Designing an antibody Fv against a Thermoprotei cytidine deaminase

A methionine at the very start of the target chain marks this site, offering a flexible, oily side chain beside two acidic residues. The target is a cytidine deaminase from Thermoprotei, and the binder is an antibody Fv. All structures and outcomes here come from computational prediction, so real binding may differ.

Target sequence: MDELIEKAIKLAKDYLKNSYSPYSGVKVTSVAITSSGEMFTGVNVENSSYGLSMCAERVAIFKAVSEGHRDIKTVVIVSNRAGFTYPCGACLQVMSEFNVETVVVTSPNGEVRVHRLSELFPMPFKLK

Starting design: VH: QITLKESGPTLVKPTQTLTLTCTVSGFSLTKYAVHWIRQPPGKALEWLGVIRVNDKKKYNAAFMSRLTITKDNSKNQVVLTMNNMDPVDTATYYCARQPSIESPLDYWGQGTLVTVSS VL: DIQMTQSPSSLSASVGDRVTITCKASQDVFFFVAWYQQKPGKAPKLLIYEAEKLQTGVPDRFSGSGYGTDFTFTISSLQPEDIATYFCQQNLDSPKTFGQGTKLEIK

Predicted starting complex, target first:
């Protein structure tokens, strides 16, 4: 990706410090990129009742939707965790709701993988 | 029906400024980016630049010193301006539509041949 | 700039043949590659996007594959109307560069 994916990764790295992760120490930032190229950041926000914790991906998507942007093309994920950090099933379902096409995962050593959402989540739940 | 049509002069003298207008129909410039591409006779396609839905522009570095792309959403027009034309700039100039970031160009205009000659 | 190196530059084949054209990117473009058909005197027509997806209205004898730097475009059974020049394009980075083209002719 020219400037958009590279810019999103740099932005996500800068936002890692804003992660609220006192229980796991795992910091995650996500950037939702709209079809027109606007960017919305999210960080993971943990809760002592783990079921109330919110993934960075969903924070980013919900921020974009709250600002009136429902056409989200790409979601970028950056973490301080070793290896590649993939979205959980709940985040994949939320991505499917907003027709996300592309998921970018990174590793701390600078490696990047680009996936189609359909590769990661081939059979999403849908209502009529 | 989605269409793009390039219009402007077909002959330009060296050092003059070329202005081409791409008139679009069947879609909104508030929802689709438009690119300019040229093809010198018998040669490969050369990407010139893009104007995006948010009015941000990106130009090929080889041309950016003399290239400007603007648009008027209400007139359905995208305008290419290229200064200081030279005979090597003789080419067919196309405008083309991009549906989203990283998408290819799904609809192209018919193109207009611009000859740069004394 | 990302260079797209296309091969072969020209190709001659018979009706019914399987035709394969390749494109190599100078750096990783993931799956952000498109293929276009250009007939003489006409604008390019989009055939394949995201390396492997068929554009609406394009016959299924056309296909594509690849990820990273190496991409392949295939016509499974060549038809007389497929005489054209074919171009790959990377859509990842500006400038959105094109391959040099492959001129396809019928024997």
């Amino acid at each position: 990706m020219d400037e958009l994916i590279e810019k999103a990764i740099k932005l996500a790295k800068d936002y890692l410090k804003n992660s609220y992760s006192p229980y796991s120490g795992v910091k995650v930032t996500s950037v939702a990129i709209t079809s027109s190229g606007e960017m919305f950041t999210g960080v993971n926000v943990e809760n002592s009742s783990y079921g109330l914790s919110m993934c960075a991906e969903r924070v980013a998507i919900f921020k974009a939707v709250s600002e009136g942007h429902r056409d989200i093309k790409t979601v970028v994920i950056v973490s301080n965790r070793a290896g590649f950090t993939y979205p959980c099933g709940a985040c994949l379902q939320v991505m499917s709701e907003f027709n996300v096409e592309t998921v970018v995962v990174t590793s701390p050593n600078g490696e990047v993988r680009v996936h189609r959402l359909s590769e990661l989540f081939p059979m999403p739940f849908k209502l009529k | 029906q989605i269409t793009l049509k390039e219009s402007g002069p077909t002959l330009v003298k060296p050092t003059q400024t070329l202005t081409l207008t791409c008139t679009v129909s069947g879609f909104s410039l508030t929802k689709y980016a438009v690119h300019w591409i040229r093809q010198p006779p018998g040669k490969a396609l050369e990407w010139l630049g893009v104007i995006r839905v948010n009015d941000k522009k990106k130009y090929n570095a080889a041309f950016m010193s003399r290239l400007t792309i603007t648009k008027d959403n209400s007139k359905n027009q995208v305008v290419l301006t290229m200064n200081n034309m030279d005979p090597v700039d003789t080419a067919t100039y196309y405008c083309a539509r991009q549906p989203s970031i990283e998408s290819p160009l799904d609809y192209w205009g018919q193109g207009t041949l611009v000859t740069v000659s004394s | 700039d990302i260079q797209m190196t296309q091969s072969p530059s020209s190709l001659s084949a018979s009706v019914g043949d399987r035709v394969t054209i390749t494109c190599k990117a100078s750096q990783d473009v993931f799956f952000f590659v498109a293929w276009y058909q250009q007939k003489p005197g006409k604008a390019p027509k989009l055939l394949i996007y995201e390396a492997e997806k068929l554009q609406t209205g394009v016959p299924d004898r056309f296909s594509g594959s690849g990820y990273g730097t190496d991409f392949t475009f295939t016509i499974s059974s060549l038809q007389p109307e497929d005489i054209a020049t074919y171009f790959c394009q990377q859509n990842l980075d500006s400038p959105k560069t094109f391959g040099q083209g492959t001129k396809l002719e019928i024997k």

Binder residues carry the label VH or VL, and numbering runs sequentially along each chain. At the start, the second VH loop and third VL loop gather around the target's Met1, Asp2 and Glu3. The third VH loop reaches target Leu4, Ile33, Ser35 and Lys73, while three VL phenylalanines lie along the target strand from Val112 to Arg116. Each trial modifies the baseline, meaning the best design so far, and is compared with it.

Trial 1 combines VH I101V with VL E52D, and predicted binding goes down. In the baseline, VH Ile101 rests against target Leu4, Ile33, Ser35 and Lys73, and VL Glu52 forms a salt bridge with target Arg116. Each substitution removes one carbon, which could loosen the packing or stretch the charge pair. The variant has no reliable modelled pose, and the two effects cannot be separated here.

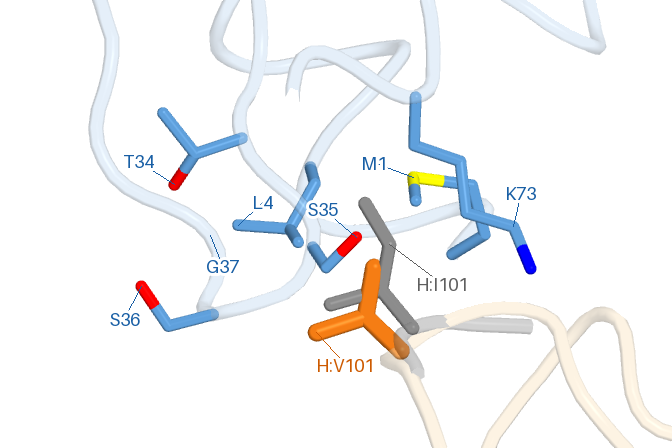
VH I101V near target Leu4, Ser35 and Lys73, with the old side chain in gray, the new one in orange and target residues in blue. Each close-up shows one of several predicted models, with close polar atoms joined by dashes; the text counts only contacts that most of the models share.

With VL L92T in place in trial 2, the target is predicted to be engaged far worse than by the baseline. VL Leu92 lies against target Met1 and shares a backbone hydrogen bond with Asp2. Threonine is shorter, more polar and branched close to the backbone, so it probably covers the methionine poorly, although its own contacts are too uncertain to describe.

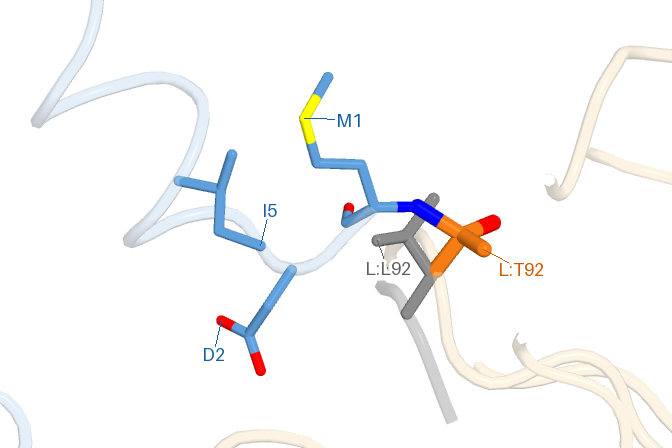
VL L92T beside target Met1, Asp2 and Ile5.

In trial 3, the VL F31Y/E52D variant's computed binding falls far short of the baseline. VL Phe31 spans target Val114, His115 and Arg116, and VL Glu52 pairs with that same arginine. An added hydroxyl and a shortened acid may together disturb this patch, but no dependable structure shows which matters more.

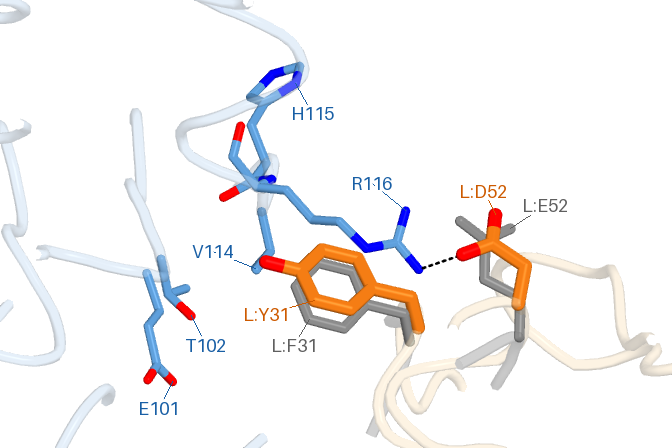
VL F31Y/E52D with target Glu101, Val114, His115 and Arg116.

Trial 4 makes VL L92V/D93E, and expected binding drops. Both original residues touch target Met1, and VL Asp93 also hydrogen bonds to the backbone of target Asp2 despite their like charges. Valine has less reach than leucine, while glutamate keeps the negative charge on a longer arm. Either could contribute, and the variant's placement remains unclear.

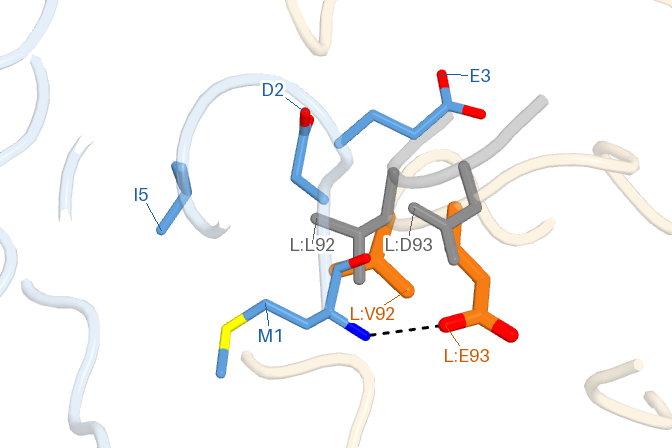
VL L92V/D93E near target Met1, Asp2 and Glu3.

With VH N54S and VL L92W in place in trial 5's companion position left aside for the moment, the next substitution in order is VH I101P alone: in trial 5, its modelled engagement is worse than the baseline's. Besides packing, VH Ile101 uses its backbone to hydrogen bond with target Ser35 and Lys73. Proline lacks an amide hydrogen and restricts the backbone, which plausibly upsets that arrangement. No trustworthy pose is available to confirm this.

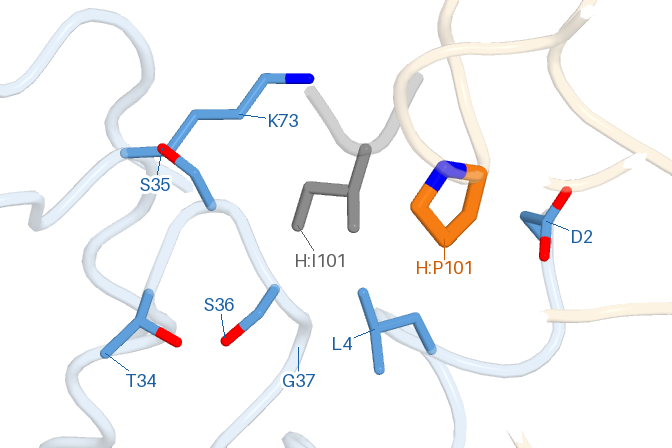
VH I101P among target Leu4, Ser35 and Lys73.

In trial 6, the variant carrying VH N54S and VL L92W underperforms the baseline in predicted binding. VH Asn54 only grazes target Ser36, whereas VL Leu92 sits on Met1, where tryptophan may be too bulky. Smaller and larger replacements have now both fared poorly, hinting that leucine's shape suits the spot. However, this variant cannot be placed reliably, and only threonine has been tested alone.

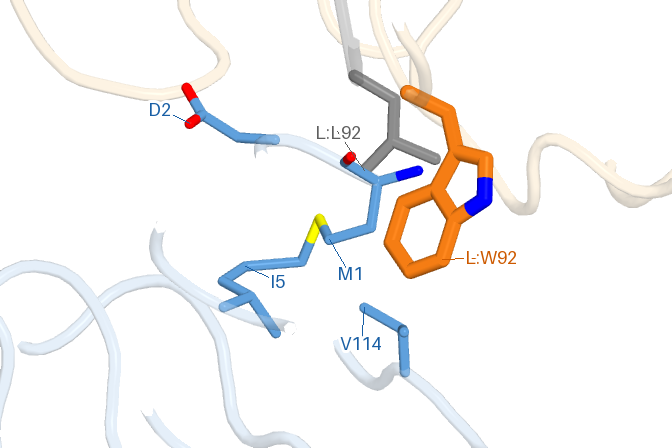
VL L92W beside target Met1, Ile5 and Val114.

Trial 7 makes VH K56D, and predicted binding goes up. The old lysine sits near target Lys7, so relief of repulsion between positive charges is a likely reason. The exchange is imperfect, since the new aspartate lies near target Glu3. Elsewhere, VH Glu102 gains contact with target Ile5, and VL Asp93 stops leaning on target Asp2. VH K56D is carried forward.

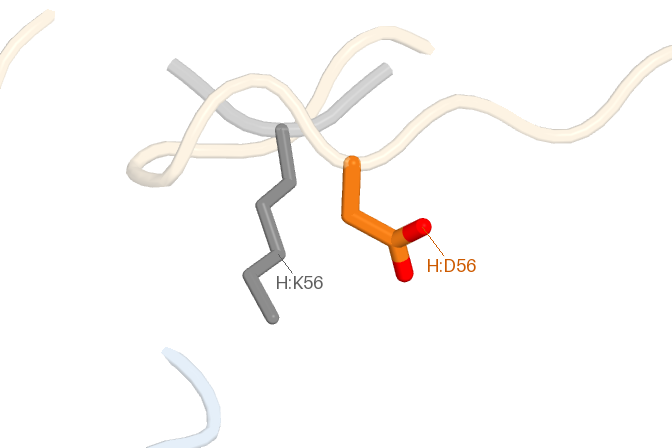
VH K56D, with no target residue near enough to be drawn.

With VH K58L in place in trial 8, the target is expected to be held less well than by the baseline. Lysine and leucine both touch target Glu3, and VH Arg52 even gains contact with target Leu4, so packing does not explain the decline. Losing a positive charge near the target's acidic N-terminal residues may be the cost.

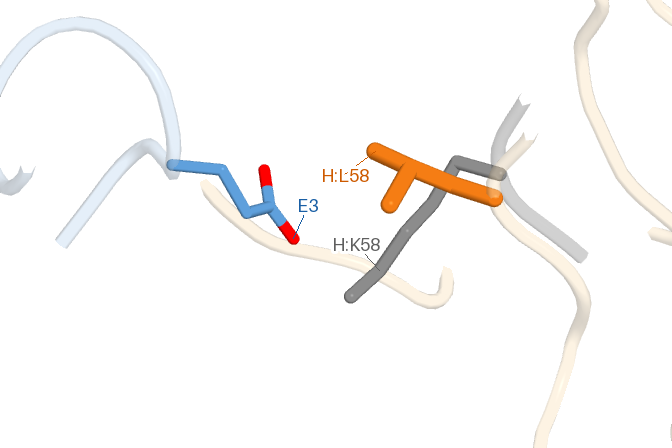
VH K58L next to target Glu3.

In trial 9, the VL F31N/F32L variant's modelled binding trails the baseline by a wide margin. Both phenylalanines cover target Val114, with VL Phe31 extending to His115 and Arg116. A small polar amide and a leucine probably cannot replace those broad, flat surfaces. The variant yields no convincing pose, and neither substitution can be blamed alone.

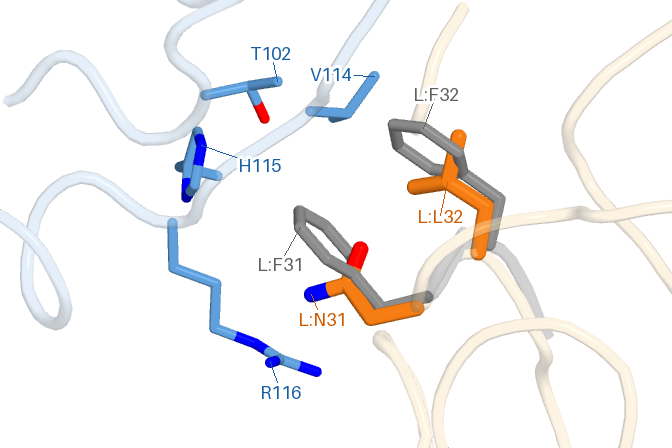
VL F31N/F32L laid onto the earlier design's pose, near target Val114, His115 and Arg116.

Trial 10 joins VH K58R with VL D93N, and computed binding rises. The arginine keeps the contact with target Glu3 and adds a salt bridge to it. The asparagine still touches target Met1 and hydrogen bonds to the backbones of both Met1 and Asp2, without bringing negative charge to an acidic patch. VH Asp56 also ceases to crowd target Glu3, and VH Ile101 regains packing with target Ser35. Either substitution could supply the gain, and both enter the baseline.

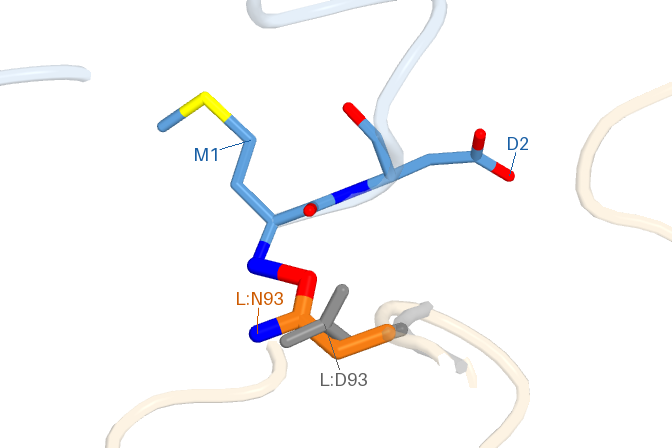
VL D93N beside target Met1 and Asp2.

With VH I101V in place in trial 11, the target is predicted to be engaged about as well as by the baseline. Valine gives up packing against target Ile33, Ser35 and Lys73 but retains the Leu4 contact and the backbone hydrogen bonds. Together with the proline result, this suggests that backbone geometry matters more than the extra carbon. It also casts suspicion on VL E52D in trial 1, though the baseline differs. Isoleucine stays.

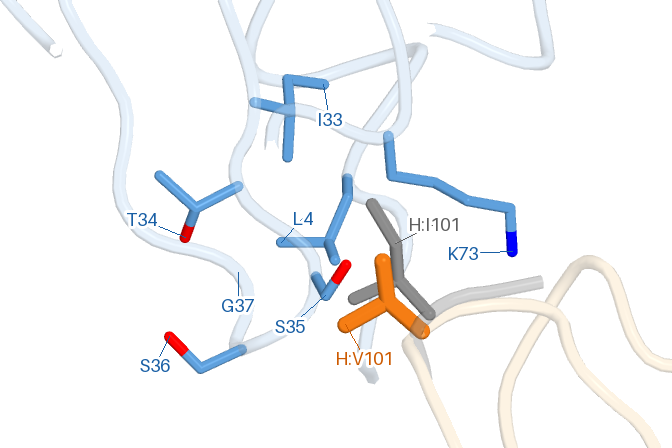
VH I101V among target Leu4, Ile33, Ser35 and Lys73.

In trial 12, the VH R52Y variant's predicted binding outperforms the baseline. Arginine's salt bridge with target Glu3 gives way to a tyrosine that lies against Met1 and hydrogen bonds to Asp2. Its neighbours adjust: VH Asn54 touches target Met1, VH Asp56 bonds to that residue's backbone, and VL Asn93 bonds to the backbone of target Glu3. VH Ser103 loses its hydrogen bond to target Lys73. A ring with a polar tip seems well suited to this partly oily, partly acidic terminus, and VH R52Y is kept.

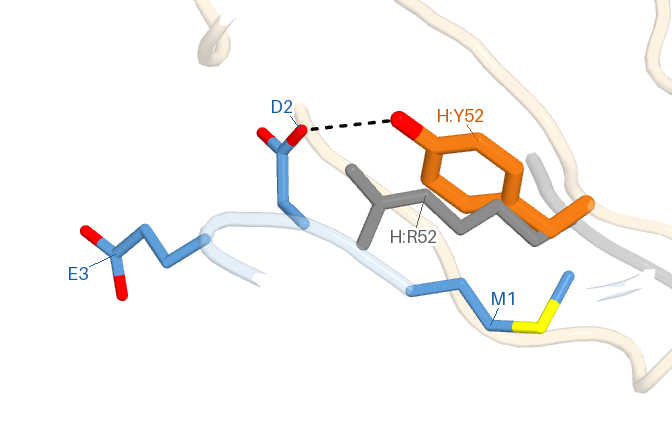
VH R52Y with target Met1, Asp2 and Glu3.

Trial 13 pairs VH R58M with VL S94R, and expected binding goes down sharply. In this baseline, VH Arg58 rests on target Asp2, though also near Lys7, and VL Ser94 hydrogen bonds to Asp2 through both backbone and side chain. Methionine removes a charge beside that acid, while arginine may not fit where serine does. Both explanations are tentative, since the variant's position is unresolved.

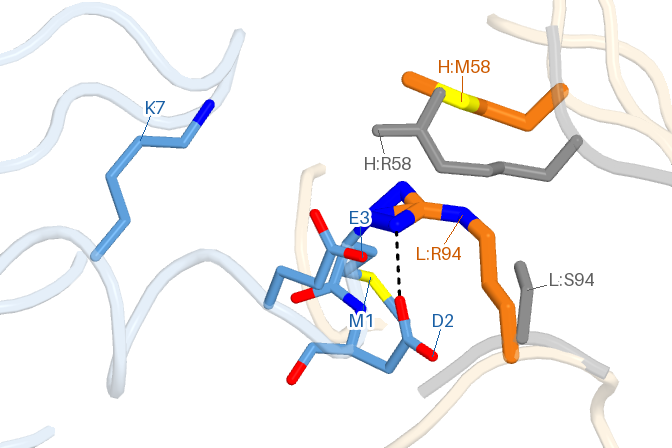
VL S94R and VH R58M around target Asp2, Glu3 and Lys7.

With VL F31E/N93Y in place in trial 14, computed engagement is far poorer than the baseline's. Glutamate replaces the ring covering target Val114 to Arg116, and tyrosine replaces the compact amide bonded to the backbone of target Glu3. Any attraction between the new acid and Arg116 appears insufficient to offset the changes, but there is no reliable pose to inspect.

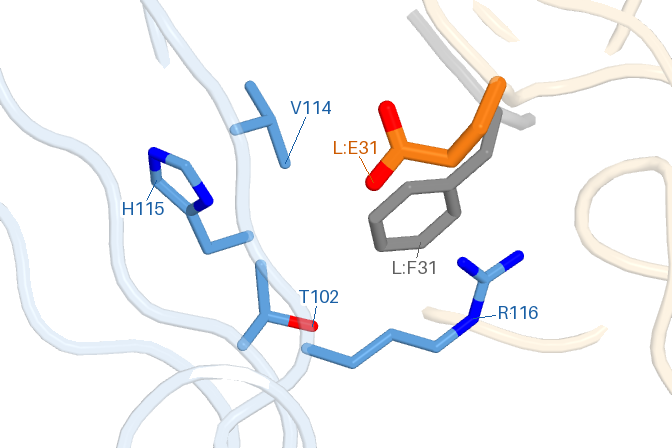
VL F31E laid onto the earlier design's pose, beside target Val114, His115 and Arg116.

In trial 15, the variant with VH E102Y and VL F32L greatly underperforms the baseline in modelled binding. VH Glu102 only brushes the target, whereas the tyrosine presses on Ile5 and Val114, the residues that VL Phe32 covers in the baseline. The leucine retains only Val114. The binder shifts, gaining salt bridges from VH Lys31 to target Asp71 and from VH Asp56 to target Lys7, while VH Tyr52, Asn54 and Asp56 lose their contacts with target Met1. The new charge pairs apparently do not repay those losses.

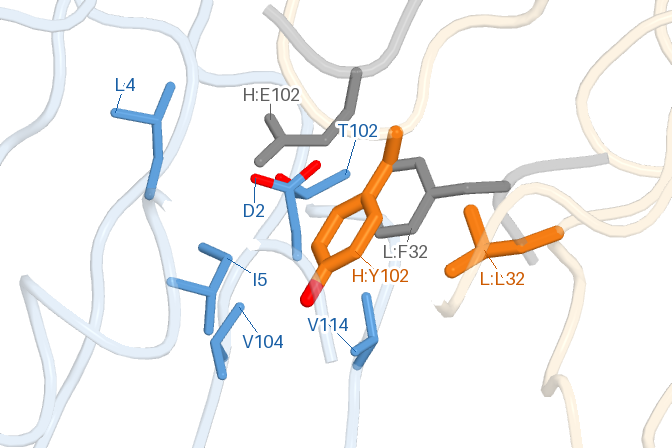
VH E102Y and VL F32L near target Leu4, Ile5 and Val114.

Trial 16 makes VL F30T/E52D, and predicted binding falls steeply. VL Phe30 covers target Val112 and Val114, which threonine is probably too small to span, and aspartate may reach target Arg116 less easily than glutamate. The new contacts cannot be established. Every variant containing VL E52D fares worse, but that substitution never appears alone.

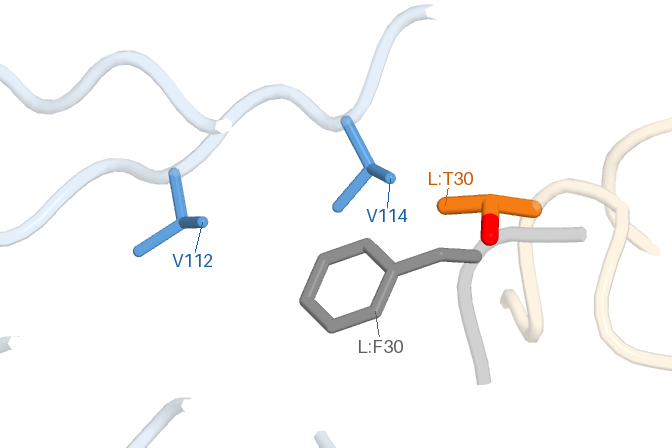
VL F30T beside target Val112 and Val114.

The best design overall is the one from trial 12, carrying VH R52Y/K56D/K58R and VL D93N. Its predicted binding is far better than that of the start, and its interface is modelled with confidence.

Final design: VH: QITLKESGPTLVKPTQTLTLTCTVSGFSLTKYAVHWIRQPPGKALEWLGVIYVNDDKRYNAAFMSRLTITKDNSKNQVVLTMNNMDPVDTATYYCARQPSIESPLDYWGQGTLVTVSS VL: DIQMTQSPSSLSASVGDRVTITCKASQDVFFFVAWYQQKPGKAPKLLIYEAEKLQTGVPDRFSGSGYGTDFTFTISSLQPEDIATYFCQQNLNSPKTFGQGTKLEIK

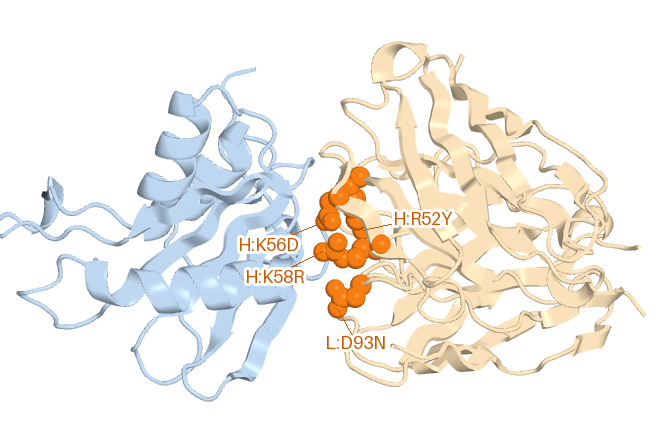
The whole final complex, with the target in pale blue, the binder in pale orange and the side chains that differ from the start as orange spheres.

The predictions favor a binder that wraps the target's N-terminus. Target Met1 is best served by tyrosine at VH 52 and leucine at VL 92. Around target Asp2 and Glu3, the preferred arrangement has small neutral hydrogen bonders at VL 93 and 94, with positive side chains at VH 58 and VL 96, although the last is untested. At VH 56, aspartate is favored over a lysine near target Lys7. VH 101 needs a branched hydrophobic residue, isoleucine or valine, whose backbone can bond to target Ser35 and Lys73.

Along target Val112 to Arg116, the predictions favor keeping the phenylalanines at VL 30, 31 and 32 and the glutamate at VL 52, though this evidence comes entirely from paired substitutions. The clearest things to avoid are threonine at VL 92, proline at VH 101 and leucine at VH 58. Bulky residues at VL 92 to 94 also look risky, as does any change that draws the VH loops away from target Met1.